# Reshaping an antibody interface against a NUDIX domain-containing protein

The starting design is an antibody Fv that sits against a NUDIX domain-containing protein, with its heavy chain (VH) mainly on a loop and its light chain (VL) across strands and a helix.

Target: MDDPKRVRTASVLLVDVQGRLLLQLRDGKAPVGPNKWAIPGGYINPGETPEFAAQRELREETGLVATNASFGLFWHGLRTFSNALGHAEWNVYCAATQAKQEDVVLGEGAAMVFLSPPEIDQLPLVENARYFVRKFLNSAHYQRLRTHR

Starting design: VH: DVQLQESGPSLVKPSQTLSLTCSVTGDSIRSDSWSWIRKFPGNRLEYMGYVDRSDSTYYNPSLKSRISITRDTSKNQYYLDLNSVTTEDTATYYCANFQLEYWGQGTLVTVSA VL: DIVLTQSPATLSVTPGNSVSLSCRASQSVSILVHWYQQKSHESPRLLIKFRNQLHSGIPSRFSGSGSGTDFTLSINSVETEDFGMYFCQQAFFTAYTFGGGTKLEIK

Predicted starting complex, target first:
């Protein structure tokens, strides 16, 4: 069933050569999840494919471009979280990158940081990020991407 | 321009509650998260805690049973209450936004009999 | 609690020379270290965010570097208005902590 008011989102779990994930620290002004960490991403615009939206959002928020060879869908579905987004269609992609921290151009939020799994475990993530990041770090997708050259 | 100003008593007796107000102008306190920081004699800074846009709070564990941070969006103010003070709470108290970009001028509070 | 150790405690310098101030964390804080200046009778002033991002309005003679446990604030060609206290702060753990400060003074 297509609900014309249903929110559609696209995001990217970007993995660097050290196996770290790129996460956004939301600033104190954010209407949803202030001062918590999130996956880079955003709304899918009318007429966009989820893949295009994910890559557009990554470029806009971080200045980075995902490697096409490693780019792939990690998770797709309808899911409700208790945050302000509520019920939404989630399109979560993943990719490897050769980018370094100094290559990031911050487009949104307080910071955009490559973080290791032990570091992430100590951070306050927004609910959807906590769910997807935990699943991703235990997935074959992550294992494959963290060994990608 | 965002400006912050602390107000409250400069002298508080031991065992009392220290109560401070931060008045914010140039922006609505609804639009950010807001912090309290203090500086002890000897130049040691301590982050005390914050209140966010949803009235959720974080308190430094060293102060957890004694501290309360609240806000009043209709007055564009937020508040620090620190219970059961001792002379060790003598410090300059600052209000600031969460990212510590905008600071008040600071107010010295002395705890003395 | 994360302890940040700043060294030296006091640094005497002739204006025009360059200096580096050290901040060491008791455990990794990634790149989430900020630097502040506090002059006599003033509030702290944010200089550097996230190890190396110059805050708006801060002169380009200030720069920062580091990751993990070791961080450095550098001042290229110190000016007389730069004298005062400098603090590092970790923002990785929500229980934010500050270093003990380095006093920069005229030689």
């Amino acid at each position: 069933m297509d609900d014309p008011k249903r929110v559609r989102t696209a995001s990217v779990l970007l993995v660097d050569v050290q196996g770290r994930l790129l996460l956004q620290l939301r600033d104190g002004k954010a209407p949803v999840g202030p001062n918590k960490w999130a996956i880079p991403g955003g709304y899918i615009n009318p007429g966009e494919t989820p893949e295009f939206a994910a890559q557009r959002e990554l470029r806009e928020e971080t200045g980075l471009v995902a490697t096409n060879a490693s780019f792939g869908l990690f998770w797709h579905g309808l899911r409700t979280f208790s945050n302000a987004l509520g019920h939404a269609e989630w399109n979560v992609y993943c990719a490897a990158t050769q980018a370094k921290q100094e290559d990031v151009v911050l487009g949104e939020g307080a910071a955009m940081v490559f973080l290791s799994p032990p570091e992430i475990d100590q951070l306050p993530l927004v609910e959807n990020a906590r769910y997807f990041v935990r699943k991703f770090l235990n997935s074959a997708h992550y294992q494959r991407l963290r060994t990608h050259r | 321009d965002v400006q912050l100003q602390e107000s409250g008593p400069s002298l508080v007796k031991p065992s009392q509650t220290l109560s401070l107000t931060c008045s914010v102008t140039g922006d609505s306190i609804r639009s950010d998260s807001w912090s309290w920081i203090r500086k002890f004699p000897g130049n040691r800074l301590e982050y005390m805690g914050y209140v966010d846009r949803s009235d959720s709070t974080y308190y430094n564990p060293s102060l957890k049973s004694r501290i309360s941070i609240t806000r009043d969006t209709s007055k564009n103010q937020y508040y620090l209450d620190l219970n059961s003070v001792t002379t060790e709470d003598t410090a300059t108290y600052y209000c600031a936004n969460f990212q510590l970009e905008y600071w008040g001028q600071g107010t010295l509070v002395t705890v003395s009999a | 609690d994360i302890v940040l150790t700043q060294s030296p405690a006091t640094l005497s310098v002739t204006p025009g020379n360059s200096v580096s101030l050290s901040c060491r964390a008791s455990q990794s804080v990634s790149i989430l270290v900020h630097w502040y200046q506090q002059k006599s009778h003033e509030s702290p002033r944010l200089l550097i965010k996230f190890r190396n991002q110059l805050h708006s309005g801060i002169p380009s003679r200030f720069s920062g570097s580091g990751s993990g446990t070791d961080f450095t604030l550098s001042i290229n060609s110190v000016e007389t208005e730069d004298f005062g206290m400098y603090f590092c702060q970790q923002a990785f753990f929500t229980a934010y902590t500050f270093g003990g400060g380095t006093k920069l003074e005229i030689k």

Numbering runs sequentially along each chain, without an antibody scheme, and binder residues carry a VH or VL label. VH meets the target around G28, K29, P31 and N35, using salt bridges, hydrogen bonds and packing. VL lays hydrophobic side chains against target W37, Q101, A110, A111 and V113, and against a patch formed by E119, Q122 and L123.

All structures and outcomes here come from computer prediction, with nothing measured in a lab.

## Round 1: VL I31V

VL I31, in CDR-L1, rests against target Q101 and V113. Swapping it for valine removes a methyl group, and the design ranks lower. Valine still reaches V113 but loses Q101, which suggests that the extra length of isoleucine helps span the gap between them.

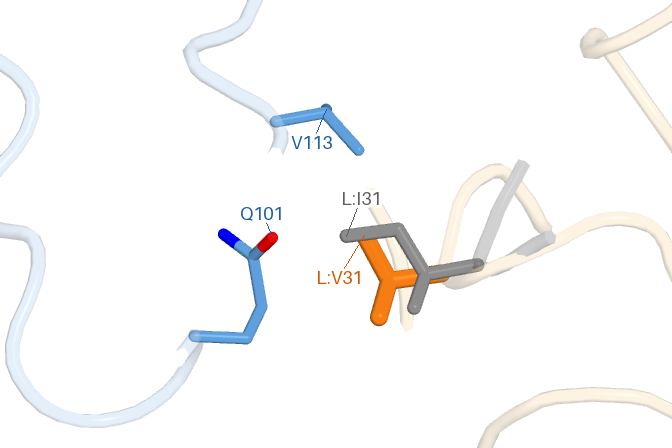
VL I31V beside target Q101 and V113, with the old side chain in gray, the new one in orange and target residues in blue. Here and below, any dashes link polar atoms that lie close in one sampled model; a bond that most other predictions lack is treated as absent in the text.

## Round 2: VH S33N

VH S33, in CDR-H1, nestles against target G28 and hydrogen-bonds to both the G28 backbone and target N35. With asparagine here, predicted affinity is far lower.

The new side chain only grazes N35, and the serine's hydrogen bonds disappear. VH D32 also loses its packing and salt bridge with target K29, although VH R53 gains a hydrogen bond to the G28 backbone. Asparagine is polar too, but probably too large for this spot.

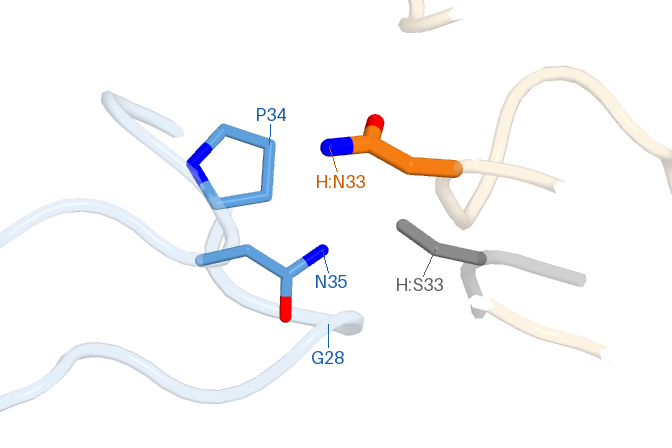
VH S33N with target G28, P34 and N35.

## Round 3: VL F92R

The ring of VL F92, in CDR-L3, lies against target E119 and L123. Replacing it with arginine is expected to reduce affinity sharply. Arginine keeps contact with E119 and hydrogen-bonds to its backbone, but forms no salt bridge and leaves L123 behind. The lost hydrophobic contact likely outweighs the polar gain.

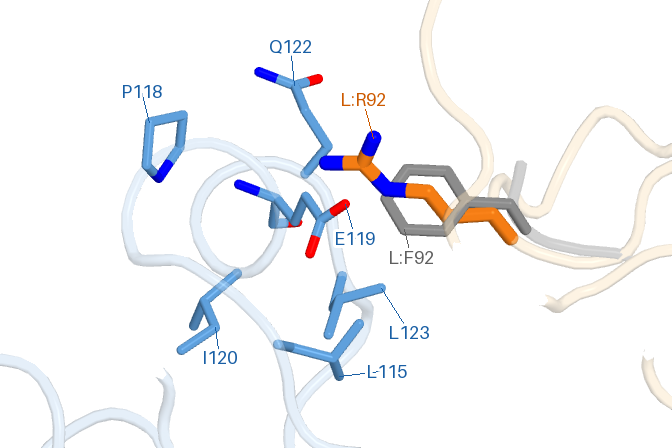
VL F92R among target residues including E119, Q122 and L123.

## Round 4: VH D32Q

VH D32, in CDR-H1, leans on target K29 and forms a salt bridge with it. A swap to neutral glutamine leaves predicted affinity about the same. Glutamine maintains the packing without the charge pair, so this salt bridge seems to add little. The aspartate stays.

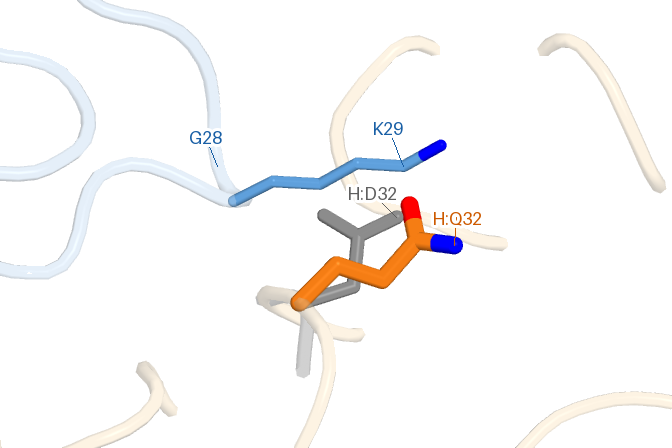
VH D32Q next to target G28 and K29.

## Round 5: VH S31P

VH S31, also in CDR-H1, only brushes target G28 and K29. The predicted effect of proline here is negative. Its own contact is just as faint, but VH S33 loses its hydrogen bond to the G28 backbone, and VH R53 no longer rests on K29. Proline's constrained backbone may shift the loop and disturb its neighbors.

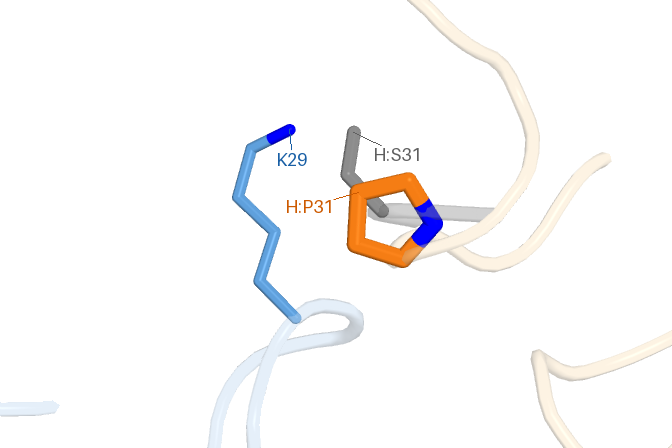
VH S31P near target K29.

## Round 6: VH F98Q

VH F98, in CDR-H3, sits against target N35. With glutamine in its place, the design ranks about level with the start. Glutamine still meets N35, while VH Y50 picks up contact with that residue and VL Q27 gains a hydrogen bond to target Q122. A hydrophobic ring appears optional here, but the swap is not carried forward.

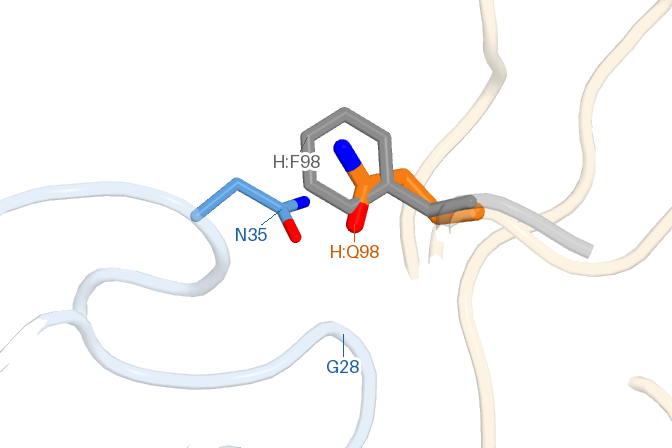
VH F98Q with target G28 and N35.

## Round 7: VL F92Y

Tyrosine adds a hydroxyl to VL F92, the ring that covers target E119 and L123. Predicted affinity is lower. The tyrosine retains both partners, reaches target Q122 and hydrogen-bonds to the E119 backbone, so the contacts do not explain the drop. One possibility is the cost of partly burying a hydroxyl.

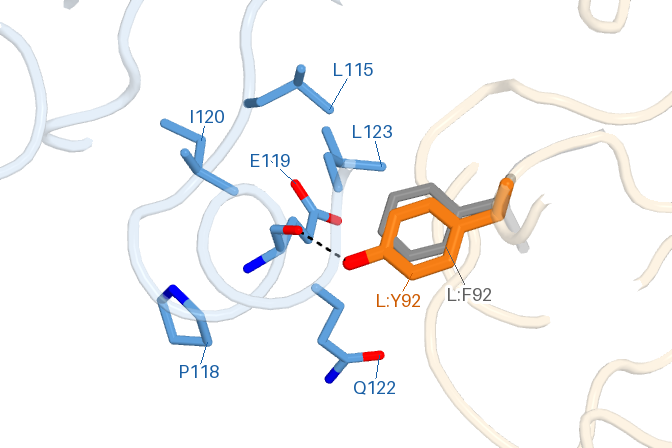
VL F92Y among target residues including E119, Q122 and L123.

## Round 8: VL S30T

VL S30, in CDR-L1, makes glancing contact with target V113, F114, L115 and E119. Swapping it for threonine is expected to reduce affinity. Threonine settles more firmly against E119, and no lost contact accounts for the result. Its branched side chain may fit the loop less comfortably. The starting design remains the best design so far.

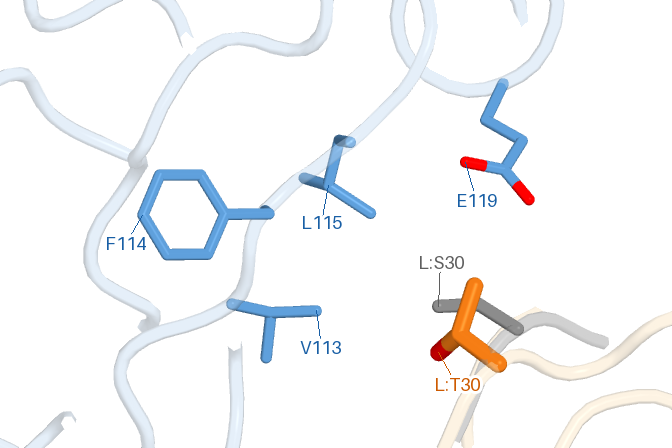
VL S30T facing target V113, F114, L115 and E119.

## Round 9: VH F98H

This swap replaces VH F98, the phenylalanine against target N35, with histidine. The predicted effect is positive, and this becomes the best design so far.

Histidine rests on the same residue, so the contacts alone give no explanation. A smaller, polar ring plausibly suits the asparagine's amide. Since glutamine makes no clear difference here, ring shape and polarity may matter together.

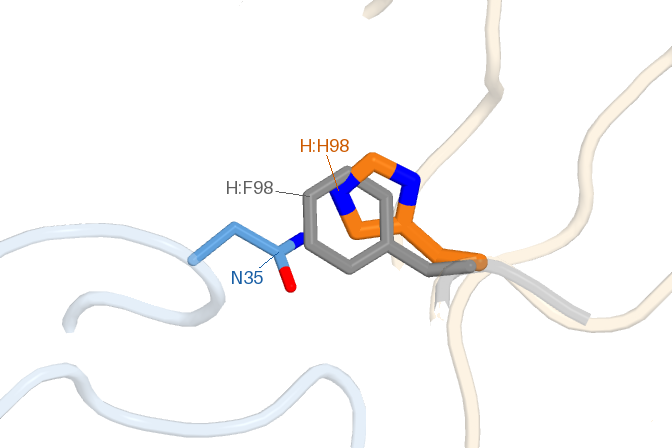
VH F98H against target N35.

## Round 10: VL R51S

With VH F98H now in place, serine replaces VL R51, a CDR-L2 residue that just skims target Q101. Predicted affinity is essentially unchanged. Serine has no lasting contact with the target, and a hydrogen bond between the backbones of VH S33 and target G28 drops out. The arginine seems peripheral, though it stays in the design.

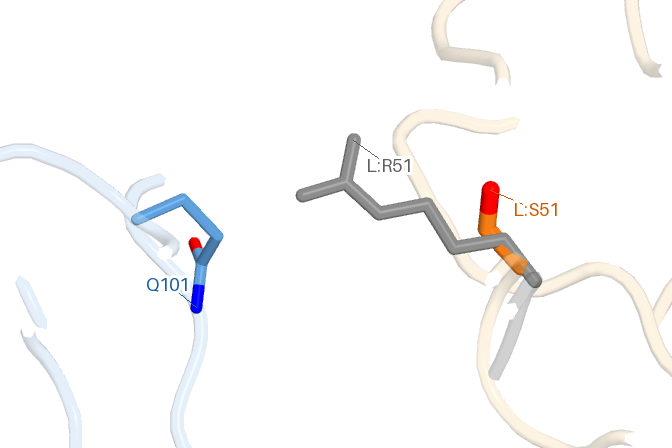
VL R51S near target Q101.

## Round 11: VH D52S

In the best design so far, VH D52 of CDR-H2 presses against target P34. A swap to serine ranks far lower. The shorter side chain no longer holds steady contact with the target. That is a large penalty for a modest change in packing, so aspartate may also help organize the surrounding binder loops.

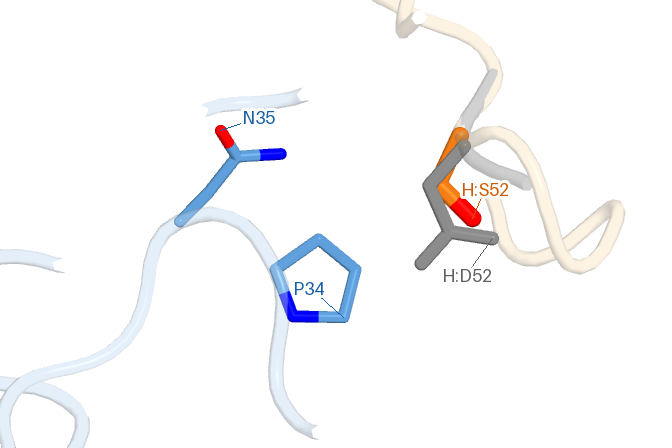
VH D52S beside target P34 and N35.

## Round 12: VH S33R

Arginine replaces VH S33, which tucks against target G28 and hydrogen-bonds to its backbone and to target N35. The predicted effect is strongly negative.

Arginine lies against N35 but makes none of those hydrogen bonds. VH D32 trades its hold on target K29 for contact with G28, and VH R53 takes over from VH D52 at target P34. As with asparagine, extra bulk seems to force a poorer arrangement of the nearby interface.

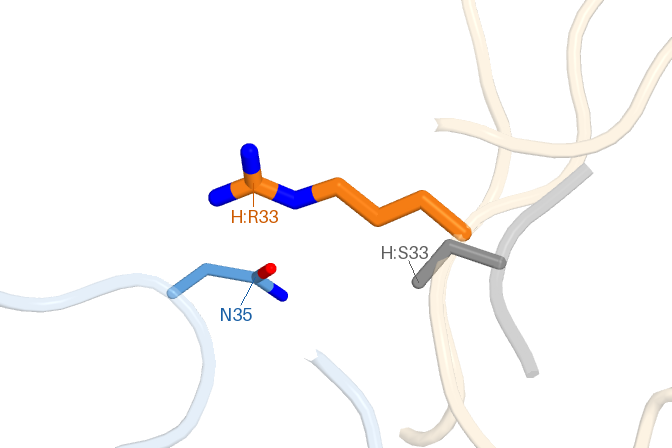
VH S33R near target N35, with the old binder overlaid on the new pose.

## Round 13: VL F93L

VL F93, in CDR-L3, leans on target Q122. Swapping it for leucine is expected to enhance affinity, and the change joins VH F98H in the best design so far.

Leucine keeps the Q122 contact. Elsewhere, the hydrogen bond between the backbones of VH S33 and target G28 is lost, as is the packing of VH R53 against target K29. These changes do not explain the gain, though a smaller aliphatic side chain may fit the helix surface more easily.

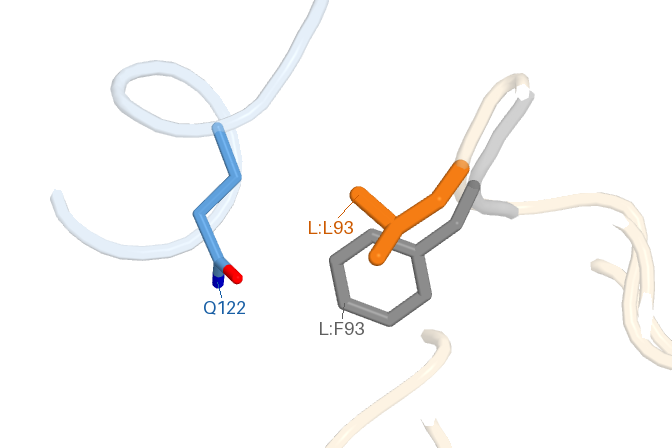
VL F93L against target Q122.

## Round 14: VH D32G

Glycine removes the side chain of VH D32, which lies along target K29 and pairs with its charge. The design ranks about the same, so aspartate is retained. Glycine makes only faint contact with target G28 and K29. Together with the glutamine result, this suggests that neither the charge nor the packing is essential, perhaps because VH D27 also pairs with K29.

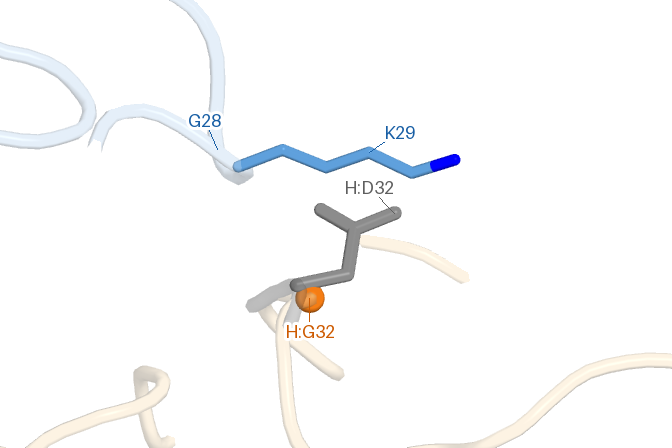
VH D32G next to target G28 and K29.

## The final design: VH F98H + VL F93L

The best design overall carries VH F98H + VL F93L. It ranks far higher than the start, and its interface is predicted with confidence.

Final design: VH: DVQLQESGPSLVKPSQTLSLTCSVTGDSIRSDSWSWIRKFPGNRLEYMGYVDRSDSTYYNPSLKSRISITRDTSKNQYYLDLNSVTTEDTATYYCANHQLEYWGQGTLVTVSA VL: DIVLTQSPATLSVTPGNSVSLSCRASQSVSILVHWYQQKSHESPRLLIKFRNQLHSGIPSRFSGSGSGTDFTLSINSVETEDFGMYFCQQAFLTAYTFGGGTKLEIK

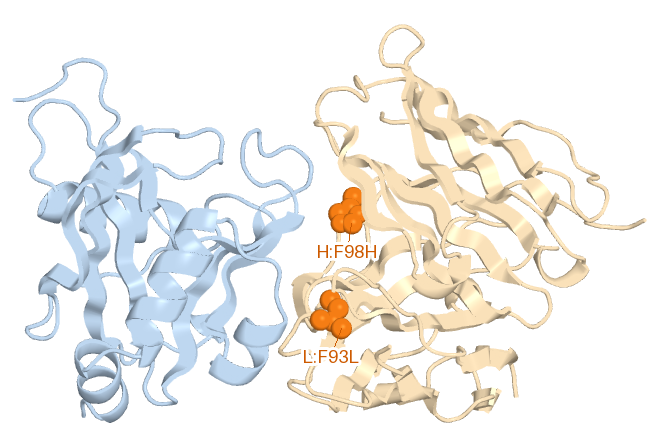
The whole final complex, with the target in pale blue, the binder in pale orange and the side chains of VH F98H + VL F93L as orange spheres.

## What this target wants from a binder

Along the target stretch from G28 to N35, the predictions favor a close polar fit. VH S33 and VH D52 appear to carry this side, with a small hydrogen-bonding serine at target G28 and N35 and an aspartate against target P34. At VH position 98, histidine's polar ring is preferred to phenylalanine or glutamine. VH D32 and VL R51 tolerate the swaps tried.

On the light chain, the predictions favor hydrophobic side chains of well-matched size: VL I31 spanning target Q101 and V113, VL F92 over target E119 and L123, and VL L93 against target Q122.

They argue against enlarging VH S33, trimming VH D52 or VL I31, putting proline at VH S31 or threonine at VL S30, and adding charge or a hydroxyl at VL F92. Extra contacts alone are a poor guide here, since both swaps that raise predicted affinity keep the same target partner and change the side chain that meets it.